Engineer: The target is a TIGR02301 family protein from Sphingomonadales: MTKARIIATAMLALAAAAPGAPASAQLFLYDPQIPSGPMTPDDPLVGIPLPGATPAEAQAGMIWNLRSGLNVAALQCQFSPYLRAVDNYNAVLGQHSGELNRAYQTLEGYFRRTAGAQGPRRFDDYSTRTYNGFSTLNAQLGFCQAAARIAKDALTRRQGEFHTLATERLRELRGSLTPFYDSYAFMRMPVRLAPIQLDPPDCSRLRGRERRECQRGG

The starting design is an 89-residue minibinder: PSRRSDGRPITPDDLSEIFLDFLPIYQHHPDKGAFLAKAKALLAANGIDDPEAIAILEEDFAPEEPGQIVPFEELVETLHEVMDVLAGR

This is the structural model for those sequences.
Amino acid sequence: MTKARIIATAMLALAAAAPGAPASAQLFLYDPQIPSGPMTPDDPLVGIPLPGATPAEAQAGMIWNLRSGLNVAALQCQFSPYLRAVDNYNAVLGQHSGELNRAYQTLEGYFRRTAGAQGPRRFDDYSTRTYNGFSTLNAQLGFCQAAARIAKDALTRRQGEFHTLATERLRELRGSLTPFYDSYAFMRMPVRLAPIQLDPPDCSRLRGRERRECQRGG
Amino acid sequence: PSRRSDGRPITPDDLSEIFLDFLPIYQHHPDKGAFLAKAKALLAANGIDDPEAIAILEEDFAPEEPGQIVPFEELVETLHEVMDVLAGR
Repeated sequence: MTKARIIATAMLALAAAAPGAPASAQLFLYDPQIPSGPMTPDDPLVGIPLPGATPAEAQAGMIWNLRSGLNVAALQCQFSPYLRAVDNYNAVLGQHSGELNRAYQTLEGYFRRTAGAQGPRRFDDYSTRTYNGFSTLNAQLGFCQAAARIAKDALTRRQGEFHTLATERLRELRGSLTPFYDSYAFMRMPVRLAPIQLDPPDCSRLRGRERRECQRGG
Repeated sequence: PSRRSDGRPITPDDLSEIFLDFLPIYQHHPDKGAFLAKAKALLAANGIDDPEAIAILEEDFAPEEPGQIVPFEELVETLHEVMDVLAGR
């Protein structure tokens, strides 16, 4: 056996042993094990590539991508006031406004530098595609839960430190877009309207929430 | 408002965290019986033994047939009722 065969076999064995294979089973059967951990600005999982970006421009791309995901979540994850999706996102925009505005200006400068007169159009396309990369027709519970926790974490970060959150948690936000297990009739729940009643209803024939709502008069 | 079994208050931030912790339970265990068992365990892990909150969960999530799935809108409405009890609303 030649040294070249041993090296090639070892490299193939390392590739075959890649730890990513069981992730889908974990998402289905147990608490979500969304991939997490720090991400460098040049990681392809950040989002749409920024070829020839300076370190500052690449960091602005990470900040933009995290903010874009939290923005989509604020729009799509409004099914409970206990998620605080809108309130926390608006607070993030206020608390980190300086850094978020600088990231926008840095990306604007990147596209002007790299695309000249087409810069504004290229940035517009990049922004739209970034937003659409987080958007789904159906909000996923994993995405909403991850985004809500990341937005709360953002409020614990000092001004000027939003980029550290992007480094630490953008991978988790991206991983949370994994398809949700659709074993429930989520989108088919009927809307109920109760008529005005002249007499007290007989609540004893109802069950669960309907009985409790009946007993409350509403 | 409800208090934990050790007397500590349940803060608004606690309510948000508890609500968030229900979501992965539902994602992985959407059938009523399994969800009910894990939901009660979540409250217990937070030191919450409020009998009204537990009764709401038991009434709404006791299965009437094997493998009965909790519809998502029903889940959210029941959890809001539970959270409102814990908040004292």

How does it sit?

Analyst: Every structure and binding outcome here is predicted from modeled complexes, not measured. On the binder's first helix, Phe19 lies against target Phe79, Ser80, Tyr82 and Leu83, Leu20 and Leu23 meet target Gln145, and acidic side chains pair with target Arg149 and Lys152. The fourth helix also covers target Phe79 and Tyr82, and joins the third in offering acids to the target's arginine-rich patch around Arg212.

Engineer: Characterize the binding outcome of the binder substitution H28K.

Analyst: Predicted binding is essentially unchanged. His28, at the end of the first helix, rests against target Asp31 and Pro32. Lysine finds no lasting partner despite the nearby acid, and the starting design remains the current lead.

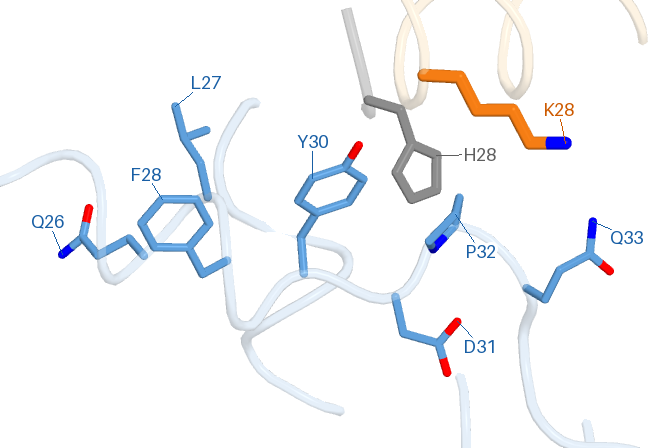
H28K near target Asp31 and Pro32, with the old side chain gray, the new one orange and target residues blue. The close-ups each come from a single predicted structure, whose polar contacts are dashed; a bond that most other predictions lack is treated as absent in the text.

Engineer: I only have budget for designs that improve binding. Does Q27L qualify?

Analyst: It qualifies; predicted binding goes up. This first-helix side chain switches from target Phe180 to Leu141, and binder Glu17 settles against target Lys152. Pairing leucines plausibly buries nonpolar surface better than glutamine can. This becomes the current lead.

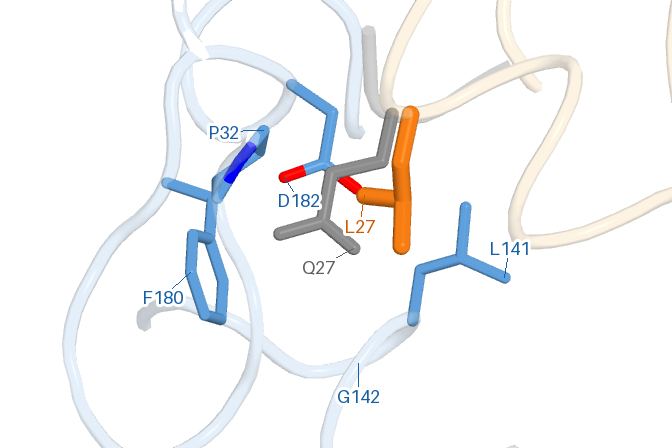
Q27L with target Leu141 and Phe180.

Engineer: Does E81F help or hurt?

Analyst: Neither, in the predictions. Glu81, on the fourth helix, forms salt bridges with target Arg212 and Arg216. Phenylalanine instead lies against those residues and target Arg209, which gains a salt bridge to binder Glu74. The gains may offset the losses. Glu81 stays.

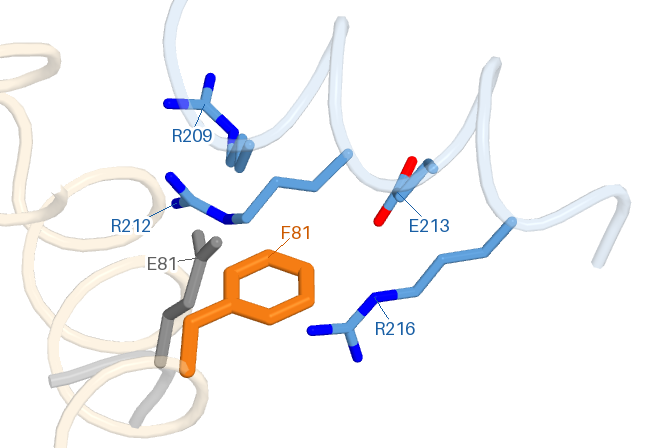
E81F with target Arg209, Arg212 and Arg216.

Engineer: What is the outcome of L23S?

Analyst: Predicted binding is greatly impaired. Serine still touches target Leu141 and Gln145 from the first helix, as leucine does, but binder Phe19 loses target Phe79. A small polar side chain probably covers this surface poorly, so Leu23 stays.

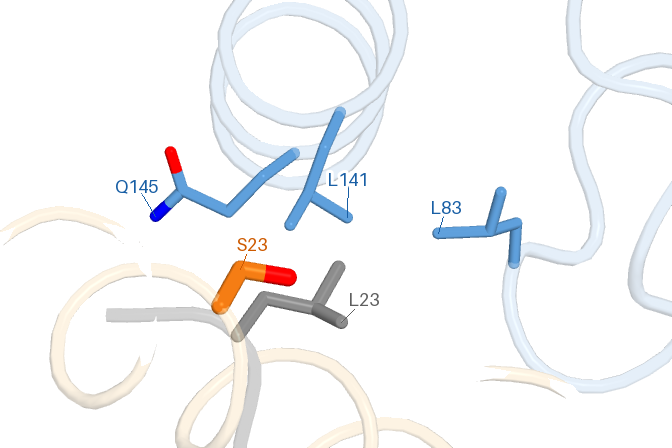
L23S with target Leu83, Leu141 and Gln145.

Engineer: Does D31G earn a place in the budget?

Analyst: It doesn't; predicted binding goes down. Neither residue at this binder loop position holds a steady target contact, so the contacts don't explain it. Glycine might make the loop too flexible.

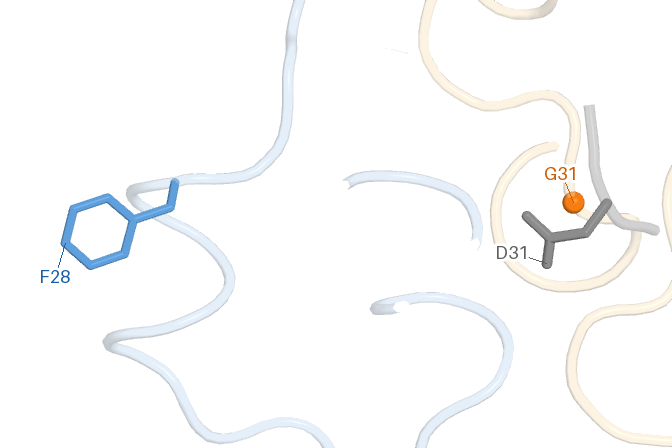
D31G with target Phe28.

Engineer: Does D21E help or hurt?

Analyst: It hurts predicted binding. Either acid on the first helix forms a salt bridge with target Arg149, so the pairing alone doesn't explain the drop. Glutamate's longer chain may cost more to hold in place. Asp21 stays.

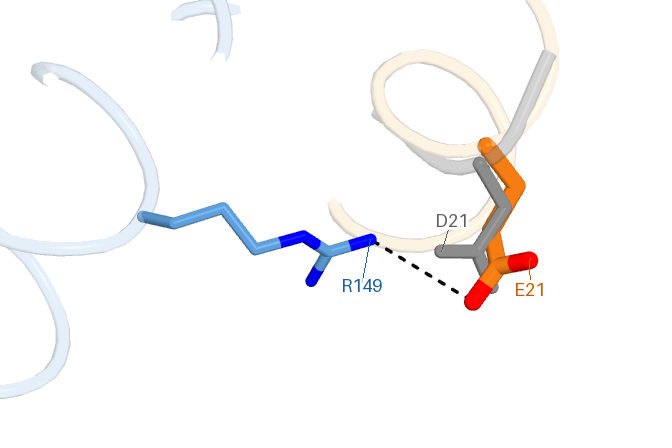
D21E with target Arg149.

Engineer: Characterize the outcome of F19H.

Analyst: Predicted binding is severely impaired. Binder Phe19 nestles among target Phe79, Ser80, Tyr82 and Leu83, whereas the histidine design cannot be placed reliably on the target. Its contacts are therefore unknown, but a smaller, more polar ring probably suits this largely hydrophobic patch badly.

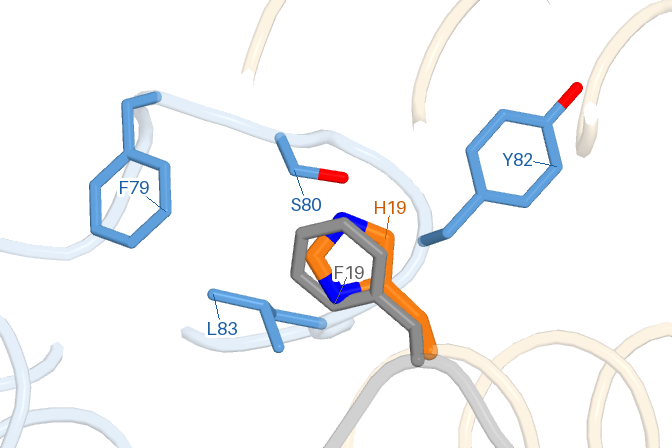
F19H with target Phe79, Ser80, Tyr82 and Leu83.

Engineer: Does E73D qualify as an improvement?

Analyst: It doesn't; predicted binding is flat. In the current lead, fourth-helix Glu73 touches target Pro190 and pairs with target Arg192. The shorter aspartate keeps only the proline contact, and binder Glu81 loses its bridge to target Arg216. Those salt bridges seem to contribute little.

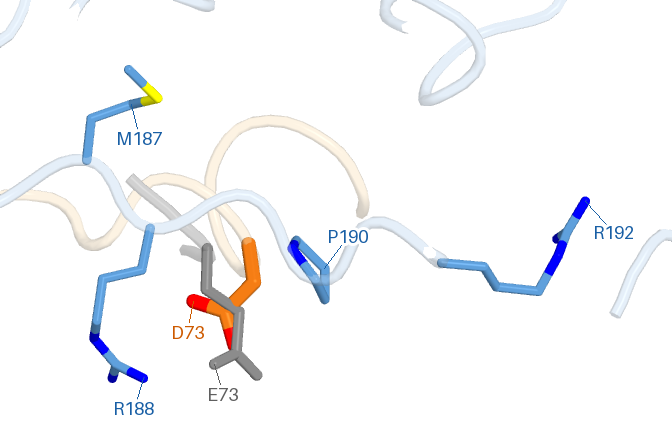
E73D with target Pro190 and Arg192.

Engineer: Is P30A a help or a hindrance?

Analyst: Neither, as modeled. Pro30, in a binder loop, leans on target Phe28, while alanine makes no persistent contact. That touch appears dispensable, but with no gain the current lead still carries only Q27L.

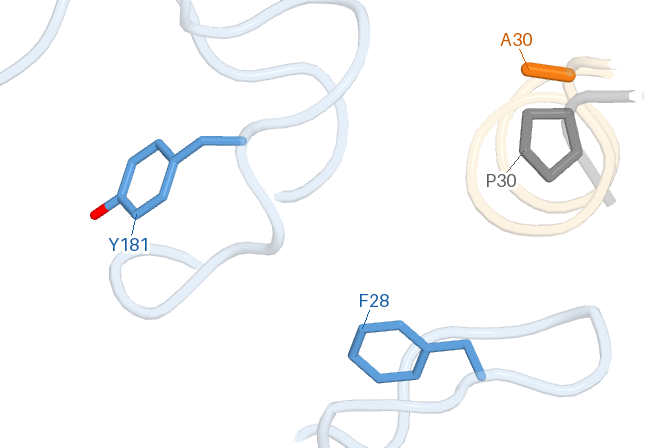
P30A with target Phe28 and Tyr181.

Engineer: How would you characterize L20I?

Analyst: Predicted binding improves. From the first helix, Leu20 reaches target Leu83, Gln145, Ala148, Arg149 and Lys152. Isoleucine keeps Ala148, Arg149 and Lys152 and adds no new partner, so the contacts don't account for the gain. Branching nearer the backbone may fit the target helix better. L20I joins Q27L in the current lead.

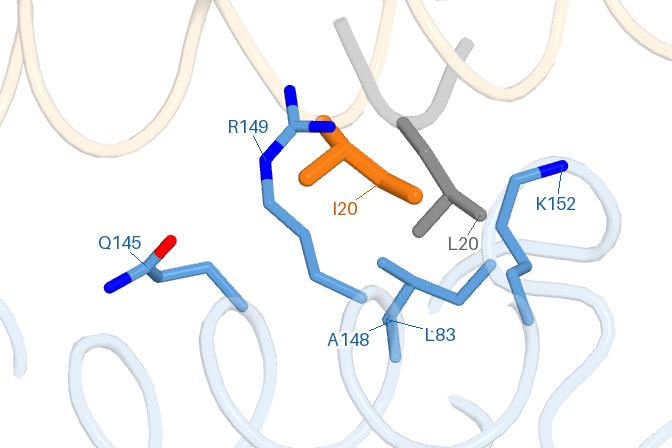
L20I with target Leu83, Gln145, Ala148, Arg149 and Lys152.

Engineer: Is P12E worth the budget?

Analyst: It isn't; computed binding stays level. Pro12, at the start of the first helix, makes a backbone hydrogen bond to target Arg84. Glutamate holds no steady contact despite its complementary charge, and binder Thr78 loses its hydrogen bond to target Arg209. Neither bond looks decisive.

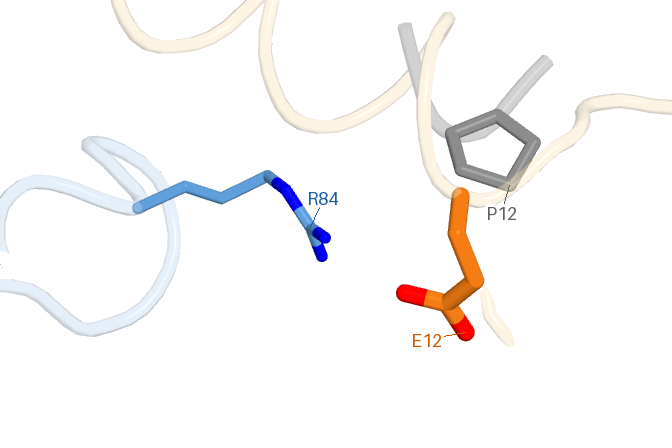
P12E with target Arg84.

Engineer: Does E17D help or hurt?

Analyst: It helps predicted binding. First-helix Glu17 bridges to target Arg149 and Lys152, while aspartate pairs only with Lys152. Binder Glu73 and Glu77 also lose target Pro190 and Arg192, respectively. Lost contacts don't explain an improvement, though the shorter acid may hold the lysine with less loss of flexibility. E17D enters the current lead.

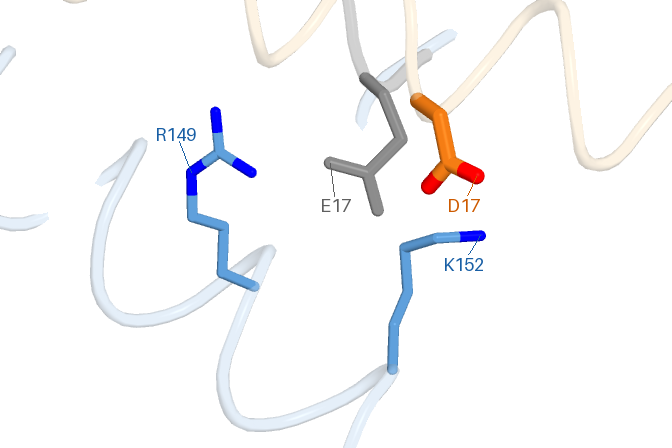
E17D with target Arg149 and Lys152.

Engineer: What is the binding outcome of H28G?

Analyst: Predicted binding is about the same. Binder His28 now hydrogen-bonds to target Asp31, while glycine only grazes target Tyr30, Asp31 and Pro32, and binder Ile20 picks up contact with target Lys152. Together with H28K, this suggests the histidine contributes little. The current lead stands.

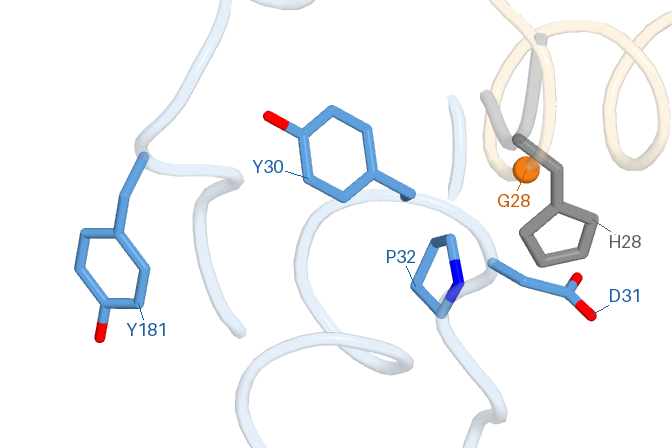
H28G with target Tyr30, Asp31 and Pro32.

Engineer: Does F72P qualify for the budget?

Analyst: It qualifies; predicted binding rises. Phe72, on the fourth helix, contacts target Phe79 and Leu141, whereas proline sits against target Ala185 and Phe186. The binder shifts: its Pro24 gains target Gln145, while its Phe19 and Leu23 lose target Phe79 and Leu141, respectively. The compact, rigid ring may allow better overall seating. F72P is carried into the current lead.

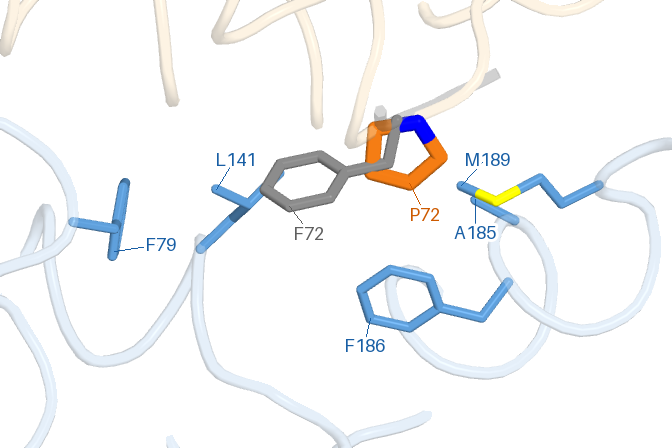
F72P with target Phe79, Leu141, Ala185 and Phe186.

Engineer: Does E81I help or hurt?

Analyst: Neither, by prediction. Binder Glu81 now touches target Arg209 and bridges to target Arg212, while isoleucine simply rests against Arg212. The pose moves, separating binder Ile56 from target Arg212 and loosening binder Glu77's packing against target Arg209. As with E81F, nonpolar contact seems able to replace the charge without benefit, so Glu81 stays.

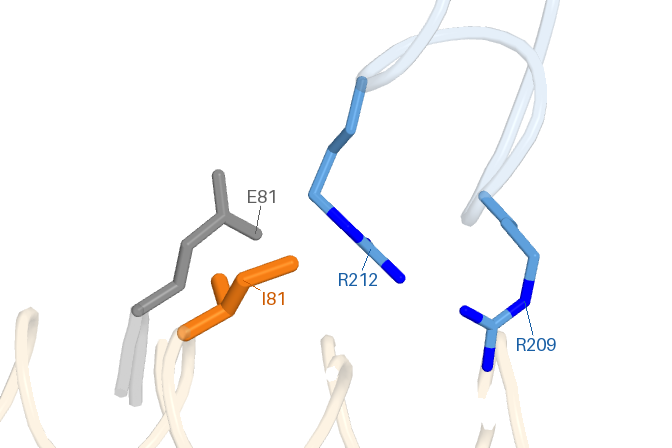
E81I with target Arg209 and Arg212.

Engineer: Characterize the outcome of D13E.

Analyst: Predicted binding is effectively unchanged. First-helix Asp13 pairs with target Lys152, and glutamate also reaches target Arg84. Binder Ser16 gains a hydrogen bond to that lysine, while binder Glu59 loses target Gly208. Added polar contacts may barely repay the cost of shedding water. Asp13 stays.

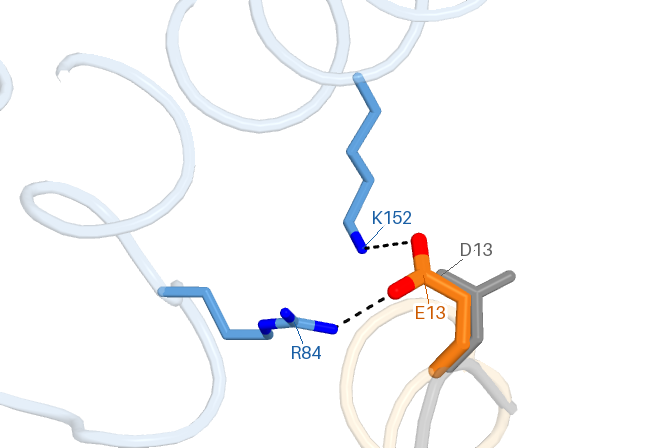
D13E with target Arg84 and Lys152.

Engineer: Which design is best overall?

Analyst: Q27L+L20I+E17D+F72P, which has a confidently modeled interface and is predicted to bind far better than the start: PSRRSDGRPITPDDLSDIFIDFLPIYLHHPDKGAFLAKAKALLAANGIDDPEAIAILEEDFAPEEPGQIVPPEELVETLHEVMDVLAGR

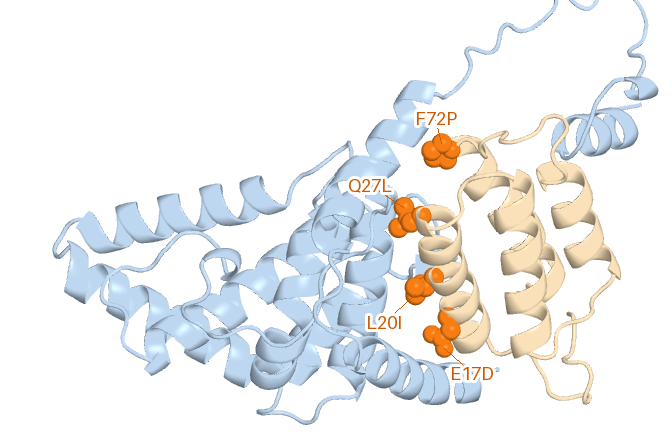
The final complex, with the target pale blue, the binder pale orange and side chains that differ from the start as orange spheres.

Engineer: What does this target want from a binder?

Analyst: The predictions favor a hydrophobic face on the binder's first helix: phenylalanine at 19 against target Tyr82 and Leu83, leucine at 23 by target Gln145, isoleucine at 20 by target Ala148, and leucine at 27 against target Leu141. Beside that face they favor short acids, with aspartate preferred to glutamate at 17 and 21, opposite target Lys152 and Arg149.

On the fourth helix, they favor proline over phenylalanine at 72, beside target Ala185 and Phe186. Binder His80, Met83 and Asp84 also meet target Tyr82, and binder Glu59, Asp60 and Glu77 pair with the target's arginine patch, though no substitution tests them.

The predictions argue most strongly against the smaller, polar replacements at binder positions 19 and 23, and also against glycine at 31 or a longer acid at 21. The substitutions at 12, 13, 28, 30, 73 and 81 make little predicted difference, even where salt bridges come or go.